Engineer: The target is beta-L-arabinobiosidase (hypBA2) from Bifidobacterium longum subsp. longum, possibly a single domain of it: TNVDSASKSTTNVAKDADVTGTTYAEKDTNYPAKNAVDGKTVMESFWGTKGSENKTDTLNIKFKDGKQKIDDIRLYFYQSSSSQTISGYAEPANYKLEYQKDDGTWAPIADQVRTPNYAGANYNRIQFTPVETTTIRVTFTPQAGMAVGVKEIEAYNT

The starting antibody Fv is: VH: QVQLVQSGAEVKKPGASVKVSCKAFGYTFTGHALHWVRQAPGQGLEWVGWINPNSGDTNYAQKFQGRVTMTRDTSISTAYMELSRLRSDDTAVYYCARVRWGYDAFDIWGQGTMVTVSS VL: DIQMTQSPSSVSASVGDRVTIACRASESISSYLNWYQQRPGKAPQLLIYAASRLQSGVPSRFSGSGSGTDFTLTINSLQPEDFATYYCQQSWYYPWTFGGGTKLEIK

Predicted structure:
């Protein structure tokens, strides 16, 4: 596959991505990692970490179409509310965005502008200096006593 | 022009409490996490914890759980760290520091507040 | 907790020398490794973030390298203002932890 270095796009390149390598993905069959990349931001379709014994959990996103140029990530968190039957979820205390370099090592995504700066309860937009990569990962630190639910992660070249 | 200005030095007896303030200037106070780091005389740096000034949520190093309380007053762009049941090994300079999201590095530090605990 | 081991604990060097300071994490921290300079009586100041990126205003004689567990700060052509204590620090997950420091002294 060729890197599309010349165009800006509204195509979400994370949709239907390979989520192999995600921690806790195989241990929670009700809220599997594939729900974070299925193109749905509704409350019933999320990757959930409730029950994880890990201090952090990492969502691994290998783009379906190979190397992509991206500069815009959108994260949608599931938050348990009084009207929900699924409890114990809140936005993370922190999240770390990384891309995989050609040599297989990971680097923090540079020059991030987060809207909001903290993890917002639902929608989060992260804009950054473009990277060309096959794979991104996001590592989540939960709030004390809570689990993290990711309804969707999207990636764009805007 | 971005700066963090801390309250002045404190001298306390064992068993007392201390509350150190950290006032932010030149940036949106609620837009960045604020951490506290201490340094005993002649020693290295030790992380105490952080506060999200927007939500009030905190995270403390286990060593300080039960003795530290971090709060803030968003109307005056000021964060506070209170440490109770002081003992002599709490003698240190206490720094507040701003975190730059994404890299998670302390890009702005307060000048430090010396807290001396002696009998 | 992630332990950060910094070496050497002190180094004696002359103006113009090249100095290398090592920092090792007890488990992988990816590239979430920061370096700070602290002059006597002053607060620490950020030098390097994300293992290798230079903070604005920091002279190019400072450089950082490494990923995973092994990291290095290099200072080329030491200047009089560089005699200070240097700390590495991981920000991969809580509690954030610092190396023990390296005191760089004039020879």
């Amino acid at each position: 596959t060729n890197v599309d270095s010349a165009s800006k796009s509204t195509t979400n390149v994370a949709k239907d991505a390979d989520v192999t390598g995600t921690t806790y993905a195989e241990k929670d069959t009700n809220y599997p990692a594939k729900n974070a990349v299925d193109g749905k931001t509704v409350m019933e379709s999320f990757w959930g970490t409730k029950g994880s014994e890990n201090k952090t959990d990492t969502l691994n996103i290998k783009f379906k179409d190979g190397k992509q140029k991206i500069d815009d990530i959108r994260l949608y968190f599931y938050q348990s509310s009084s009207s929900q039957t699924i409890s114990g979820y809140a936005e993370p205390a922190n999240y770390k965005l990384e891309y995989q370099k050609d040599d297989g090592t990971w680097a923090p995504i540079a020059d991030q502008v987060r809207t909001p700066n903290y993890a917002g309860a639902n929608y989060n937009r992260i804009q950054f200096t473009p990277v060309e990569t096959t794979t991104i990962r996001v590592t989540f630190t939960p709030q004390a006593g809570m689990a993290v639910g990711v309804k969707e992660i999207e990636a764009y070249n805007t | 022009q971005v700066q963090l200005v801390q309250s002045g030095a404190e001298v306390k007896k064992p068993g007392a409490s201390v509350k150190v303030s950290c006032k932010a200037f030149g940036y949106t106070f609620t837009g960045h996490a604020l951490h506290w780091v201490r340094q005993a005389p002649g020693q290295g740096l030790e992380w105490v914890g952080w506060i999200n000034p927007n939500s009030g949520d905190t995270n403390y190093a286990q060593k300080f759980q039960g003795r530290v309380t971090m709060t803030r007053d968003t109307s005056i762009s000021t964060a506070y760290m209170e440490l109770s049941r002081l003992r002599s090994d709490d003698t240190a300079v206490y720094y507040c520091a701003r975190v730059r999201w994404g890299y998670d590095a302390f890009d702005i530090w307060g000048q430090g507040t010396m807290v001396t605990v002696s009998s | 907790d992630i332990q950060m081991t910094q070496s050497p604990s002190s180094v004696s060097a002359s103006v113009g020398d090249r100095v290398t300071i090592a920092c090792r994490a007890s488990e992988s921290i990816s590239s979430y490794l920061n370096w700070y300079q602290q002059r006597p009586g002053k607060a620490p100041q950020l030098l390097i973030y994300a293992a290798s990126r230079l903070q604005s205003g920091v002279p190019s004689r400072f450089s950082g390298s490494g990923s995973g567990t092994d990291f290095t700060l290099t200072i080329n052509s030491l200047q009089p203002e560089d005699f200070a204590t240097y700390y590495c620090q991981q920000s991969w997950y809580y509690p954030w932890t610092f190396g023990g420091g390296t005191k760089l002294e004039i020879k």

Analyst: All structures and binding effects here are computed, and would need experiments to confirm them.

Engineer: Numbering sequentially along the heavy chain (HC) and light chain (LC), is the HC N52V variant predicted to be the better binder?

Analyst: No, it is predicted to be probably worse, so the starting Fv remains the working design. In CDR-H2, valine rests against target Y118 just as asparagine does. Farther away, HC W101 gains contact with target R114, but HC Y103 loses its packing on target A110 and its hydrogen bonds to target D111. Those indirect losses may be the cost.

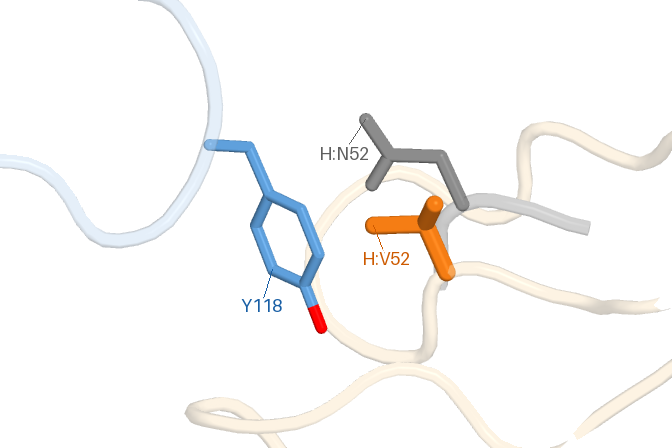
HC N52V beside target Y118, with the old side chain gray, the new one orange and the target blue. Here and below, any dashes link polar atoms that lie close in one sampled model; a bond that most other predictions lack is treated as absent in the text.

Engineer: Would HC N54Y make the binder better?

Analyst: Probably not; predicted binding looks unchanged, and the replacement is dropped. Either side chain at this CDR-H2 position lies against target Y118, so the ring adds no new partner. HC Y103 also loses a hydrogen bond to target D111.

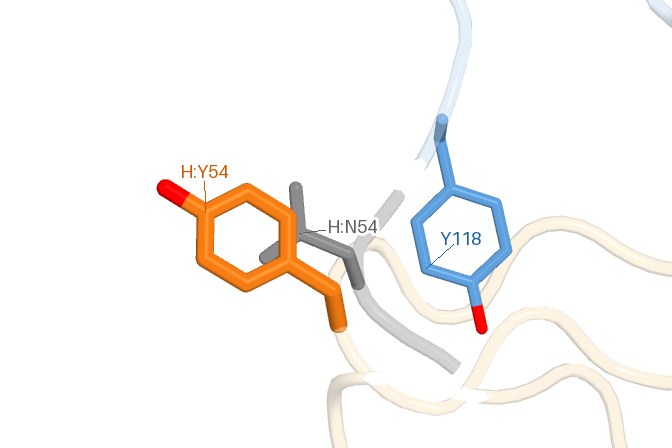
HC N54Y beside target Y118.

Engineer: Which way do LC Y93T and W96Y together shift affinity?

Analyst: Upward; predicted affinity rises, and this becomes the working design. In CDR-L3, the smaller T93 only grazes target K55 and T56, where tyrosine packs. LC Y96 just reaches target N94 and K96, whereas tryptophan has no stable contact.

Elsewhere, LC R53 gains a salt bridge to target D111, and HC Y103 bonds to the backbone of target I109, giving up its A110 packing and a D111 hydrogen bond. HC D104 loses its salt bridge to target K96, and HC D57 approaches the similarly charged target E91. The benefit may come from this wider rearrangement, and neither replacement can take sole credit.

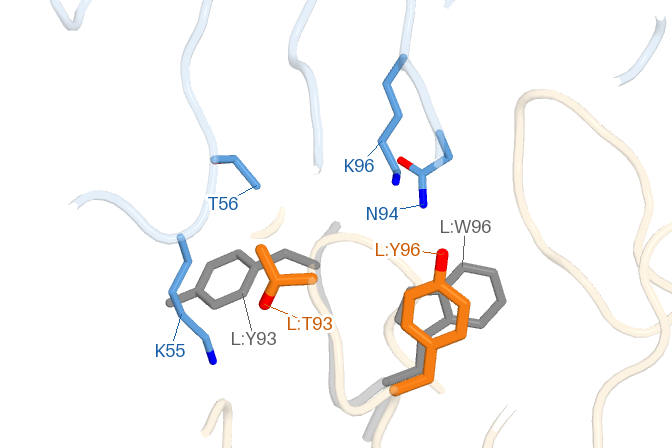
LC Y93T and W96Y with target K55, T56, N94 and K96.

Engineer: Do HC G31Y, D57N and R100Y make this a better binder?

Analyst: No, it is predicted to be no different, so none is kept. HC position 31 bonds to target N117 through its backbone, which tyrosine can do as well as glycine. HC N57 removes the negative charge near target E91 but only brushes E91 and Q143. Neither residue at HC position 100 steadily engages the target.

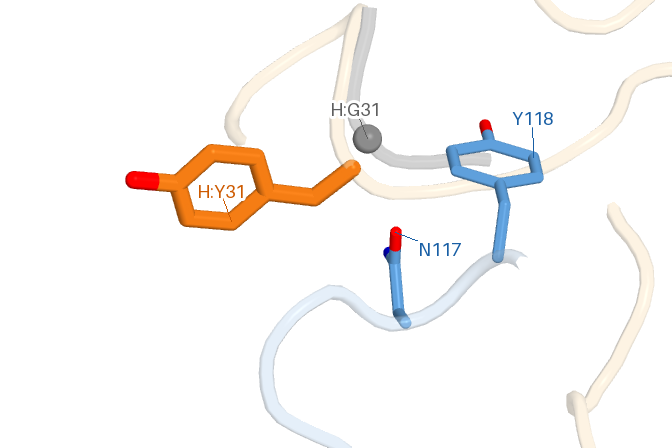
HC G31Y with target N117 and Y118.

Engineer: Is the variant with HC D57N, HC R100Y and LC S28E predicted to be the better binder?

Analyst: No, predicted comparable, and the working design stands. Here HC N57 trades the like-charge pairing for a hydrogen bond to target Q143, and HC D104 regains its salt bridge to target K96. The other two positions have no lasting contact before or after. The contacts look favorable and don't explain the flat result.

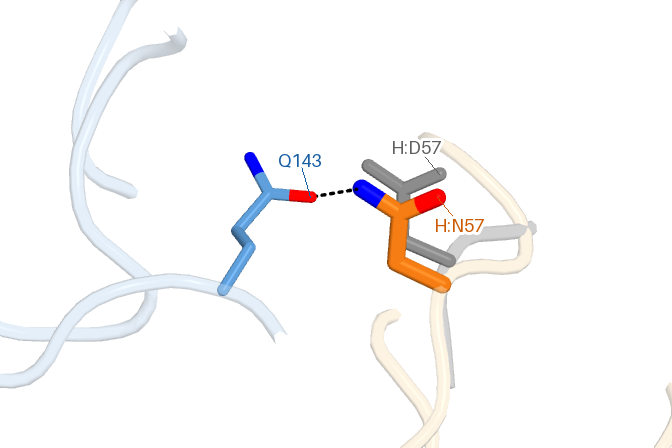
HC D57N with target Q143.

Engineer: Would HC T30V improve the binder?

Analyst: Probably not; modelled binding looks unchanged, so threonine stays. These similarly shaped CDR-H1 side chains both skim target Y118. LC R53 exchanges its salt bridge to target D111 for a bond to the P108 backbone and packing on A110, while HC W50 and N52 lose their packing on target A93 and Y118, respectively.

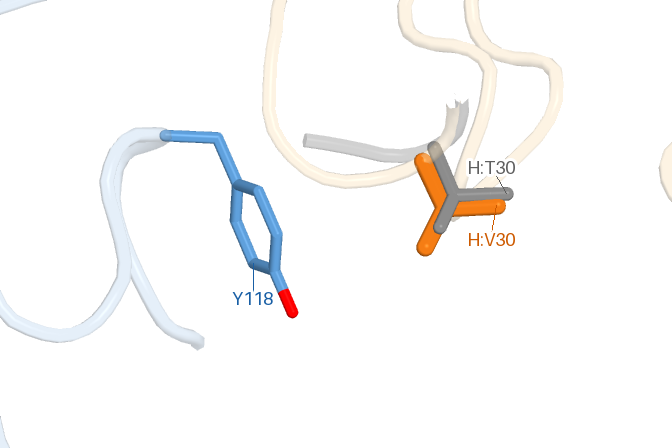
HC T30V beside target Y118.

Engineer: In which direction do HC H32Y, HC W101H and LC T93I move affinity?

Analyst: Slightly upward in the prediction, and all three enter the working design. HC Y32 keeps the backbone hydrogen bond to target Y118 and adds packing against N117. In CDR-H3, the smaller H101 still covers both target residues, and nearby HC Y103 now packs against target Q112 and bonds to its backbone. LC I93, like threonine, hardly reaches target K55 and T56. The added heavy-chain contacts plausibly help, but the replacements' shares can't be separated.

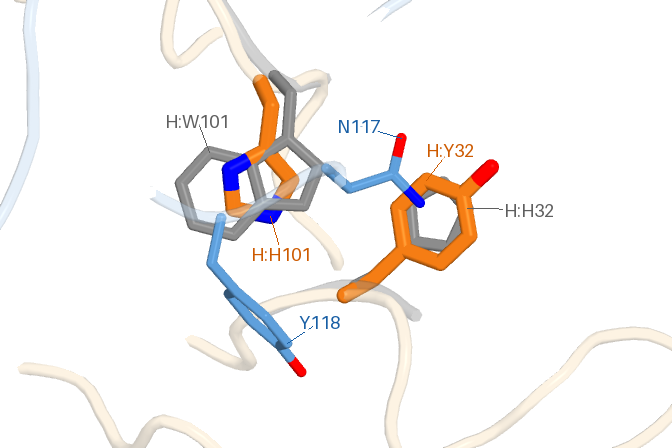
HC W101H and H32Y with target N117 and Y118.

Engineer: Does HC G102A make it a better binder?

Analyst: No, it is computed to be no different, and is set aside. The added methyl turns a glancing CDR-H3 contact with target Q112 and R114 into real packing. HC D57 also engages target Q143, and LC I93 meets target K55. However, HC Y103 stops packing on target P108 and Q112, which may offset the gains.

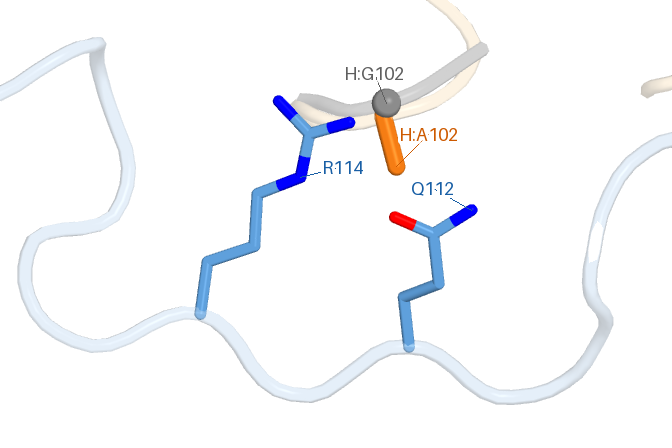
HC G102A with target Q112 and R114.

Engineer: Is the variant with HC A33V, HC H101W and LC Y96E predicted to bind better?

Analyst: No, predicted far worse, and it is discarded. HC V33 packs against target Y118 more than alanine does, and HC W101 adds contact with target R114. But LC E96 loses tyrosine's hydrogen bond to target K96 and finds no steady partner, despite its complementary charge.

The Fv also shifts on the target. HC T30 and N54 take over target N117 from HC G31 and Y32, and HC W50 moves from target A93 to Y118. Since earlier designs accommodate HC W101, losing the LC aromatic ring is a reasonable suspect, though it isn't isolated.

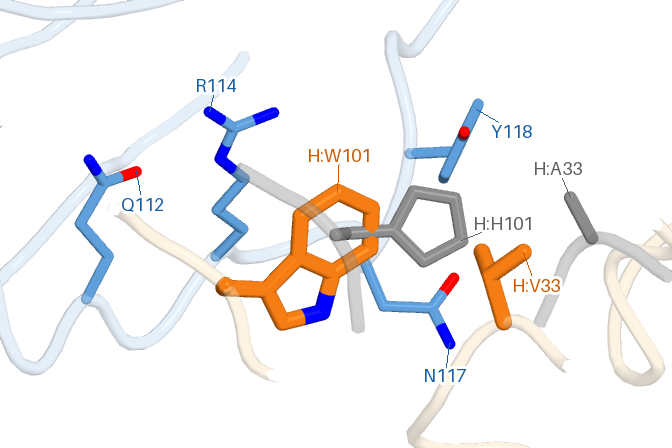
HC H101W and A33V with target Q112, R114, N117 and Y118.

Engineer: Would HC G31S with G102A make the binder better?

Analyst: Probably not; expected binding is about the same, and the pair is not adopted. HC S31 preserves the backbone bond to target N117, HC A102 settles against target Q112, and LC I93 against target K55 and T56. In exchange, HC Y32, N54 and Y103 lose packing on target N117, Y118 and Q112, respectively.

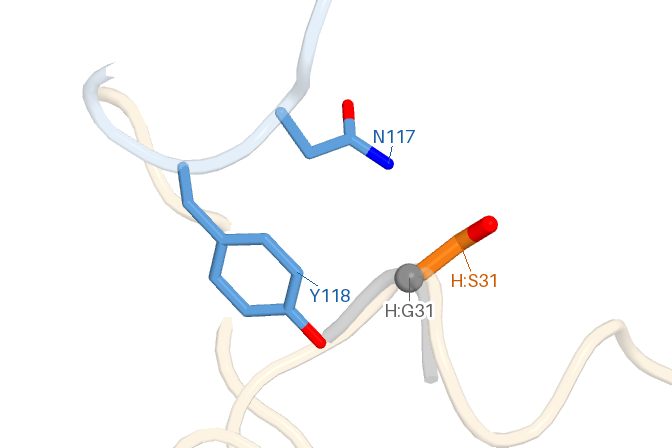
HC G31S with target N117 and Y118.

Engineer: Which way does HC G31S alone shift affinity?

Analyst: Neither way; predicted affinity is about level, so glycine stays. The bond to target N117 again needs only the backbone. HC A33 gains a backbone bond to target Y118, perhaps balancing the packing that HC Y32 and N54 lose on target N117 and Y118.

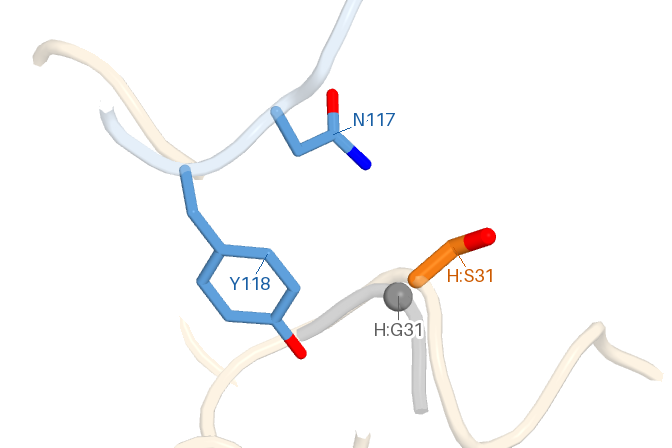
HC G31S as a single replacement, near target N117 and Y118.

Engineer: Do HC A33F and G102A make this a better binder?

Analyst: Yes, slightly, by the prediction, and both join the working design. In CDR-H1, phenylalanine packs against target Y118, which alanine scarcely reaches, although HC N54 loses its contact there. HC A102 again fits against target Q112 and R114. Because G102A alone is neutral, the new aromatic contact is the likelier source of the gain, possibly in concert with it.

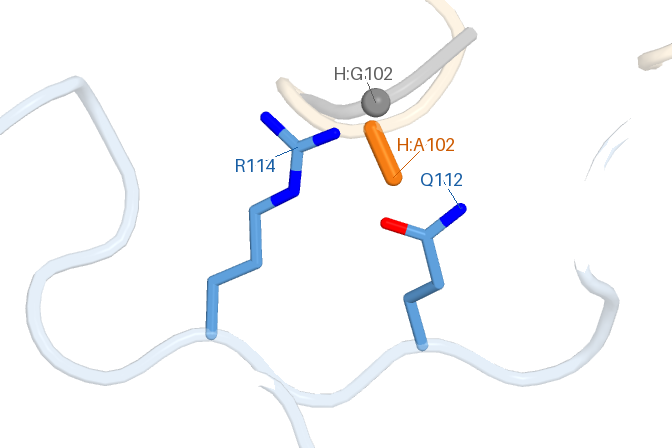
HC G102A beside target Q112 and R114.

Engineer: Is the LC S30P and Y96N variant predicted to be the better binder?

Analyst: No, predicted worse, so neither is kept. In CDR-L1, proline has no hydrogen bond donor to replace serine's bond to target E98, and only grazes E98 and R137. LC N96 loses tyrosine's light touch on target N94 and K96. LC A50's packing on target P108 and LC R53's salt bridge to target D111 also go. New bonds from HC N54 to target Y118, and from HC D104 to target N94 and K96, apparently don't compensate. Either replacement could be responsible.

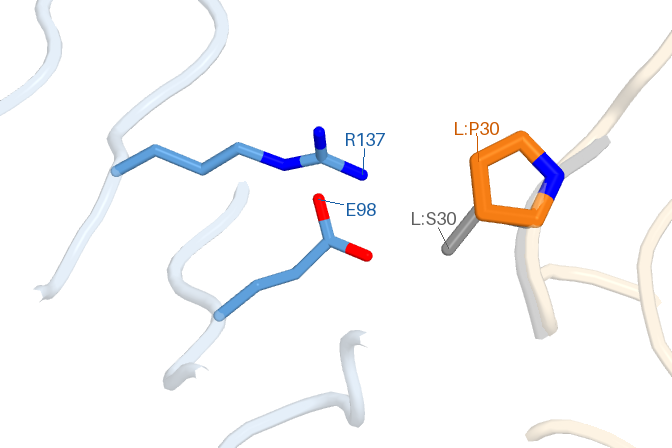
LC S30P with target E98 and R137.

Engineer: Would HC Y32S make the binder better?

Analyst: Probably not; computed binding looks unchanged, and tyrosine stays. Serine swaps packing on target N117 for a hydrogen bond to it, suggesting that this amide accepts either kind of partner. HC Y103 loses its bond to the target Q112 backbone and LC A50 its packing on target P108, without evident cost.

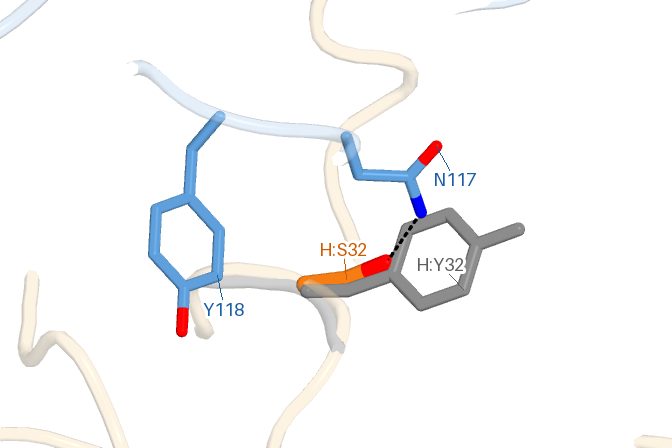
HC Y32S with target N117 and Y118.

Engineer: Which design comes out best overall?

Analyst: The one carrying HC H32Y, A33F, W101H and G102A with LC Y93I and W96Y. It is predicted to bind far better than the start, with a confidently modelled interface: VH: QVQLVQSGAEVKKPGASVKVSCKAFGYTFTGYFLHWVRQAPGQGLEWVGWINPNSGDTNYAQKFQGRVTMTRDTSISTAYMELSRLRSDDTAVYYCARVRHAYDAFDIWGQGTMVTVSS VL: DIQMTQSPSSVSASVGDRVTIACRASESISSYLNWYQQRPGKAPQLLIYAASRLQSGVPSRFSGSGSGTDFTLTINSLQPEDFATYYCQQSWIYPYTFGGGTKLEIK

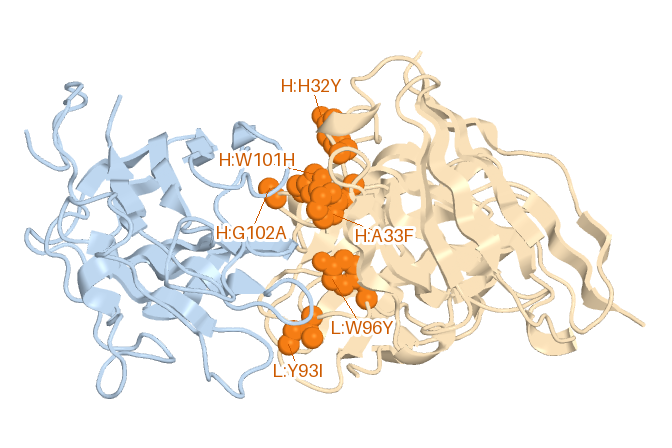
The final complex, with the target pale blue, the binder pale orange and side chains that differ from the start as orange spheres.

Engineer: What does this target want from a binder?

Analyst: The predictions favor rings around target N117 and Y118, supplied by HC F33, H101 and Y32, though serine serves about equally at position 32. HC T30 and G31 bond there through their backbones, and the other side chains tried add nothing. Along target P108 to R114, the favored arrangement has a small HC A102, HC Y103 bonding to the target backbone, and a positive LC R53 facing target D111.

Around target K96 and E98, the predictions favor aromatic packing from LC Y32 and W92, a hydrogen bond donor at LC position 30 and tyrosine at LC position 96, with LC I93 against target K55 and T56. They lean against valine at HC position 52. They also disfavor the combinations that put glutamate or asparagine at LC position 96, which bring HC V33 and W101 or LC P30 with them. A new contact is best judged alongside whatever the rest of the interface gives up.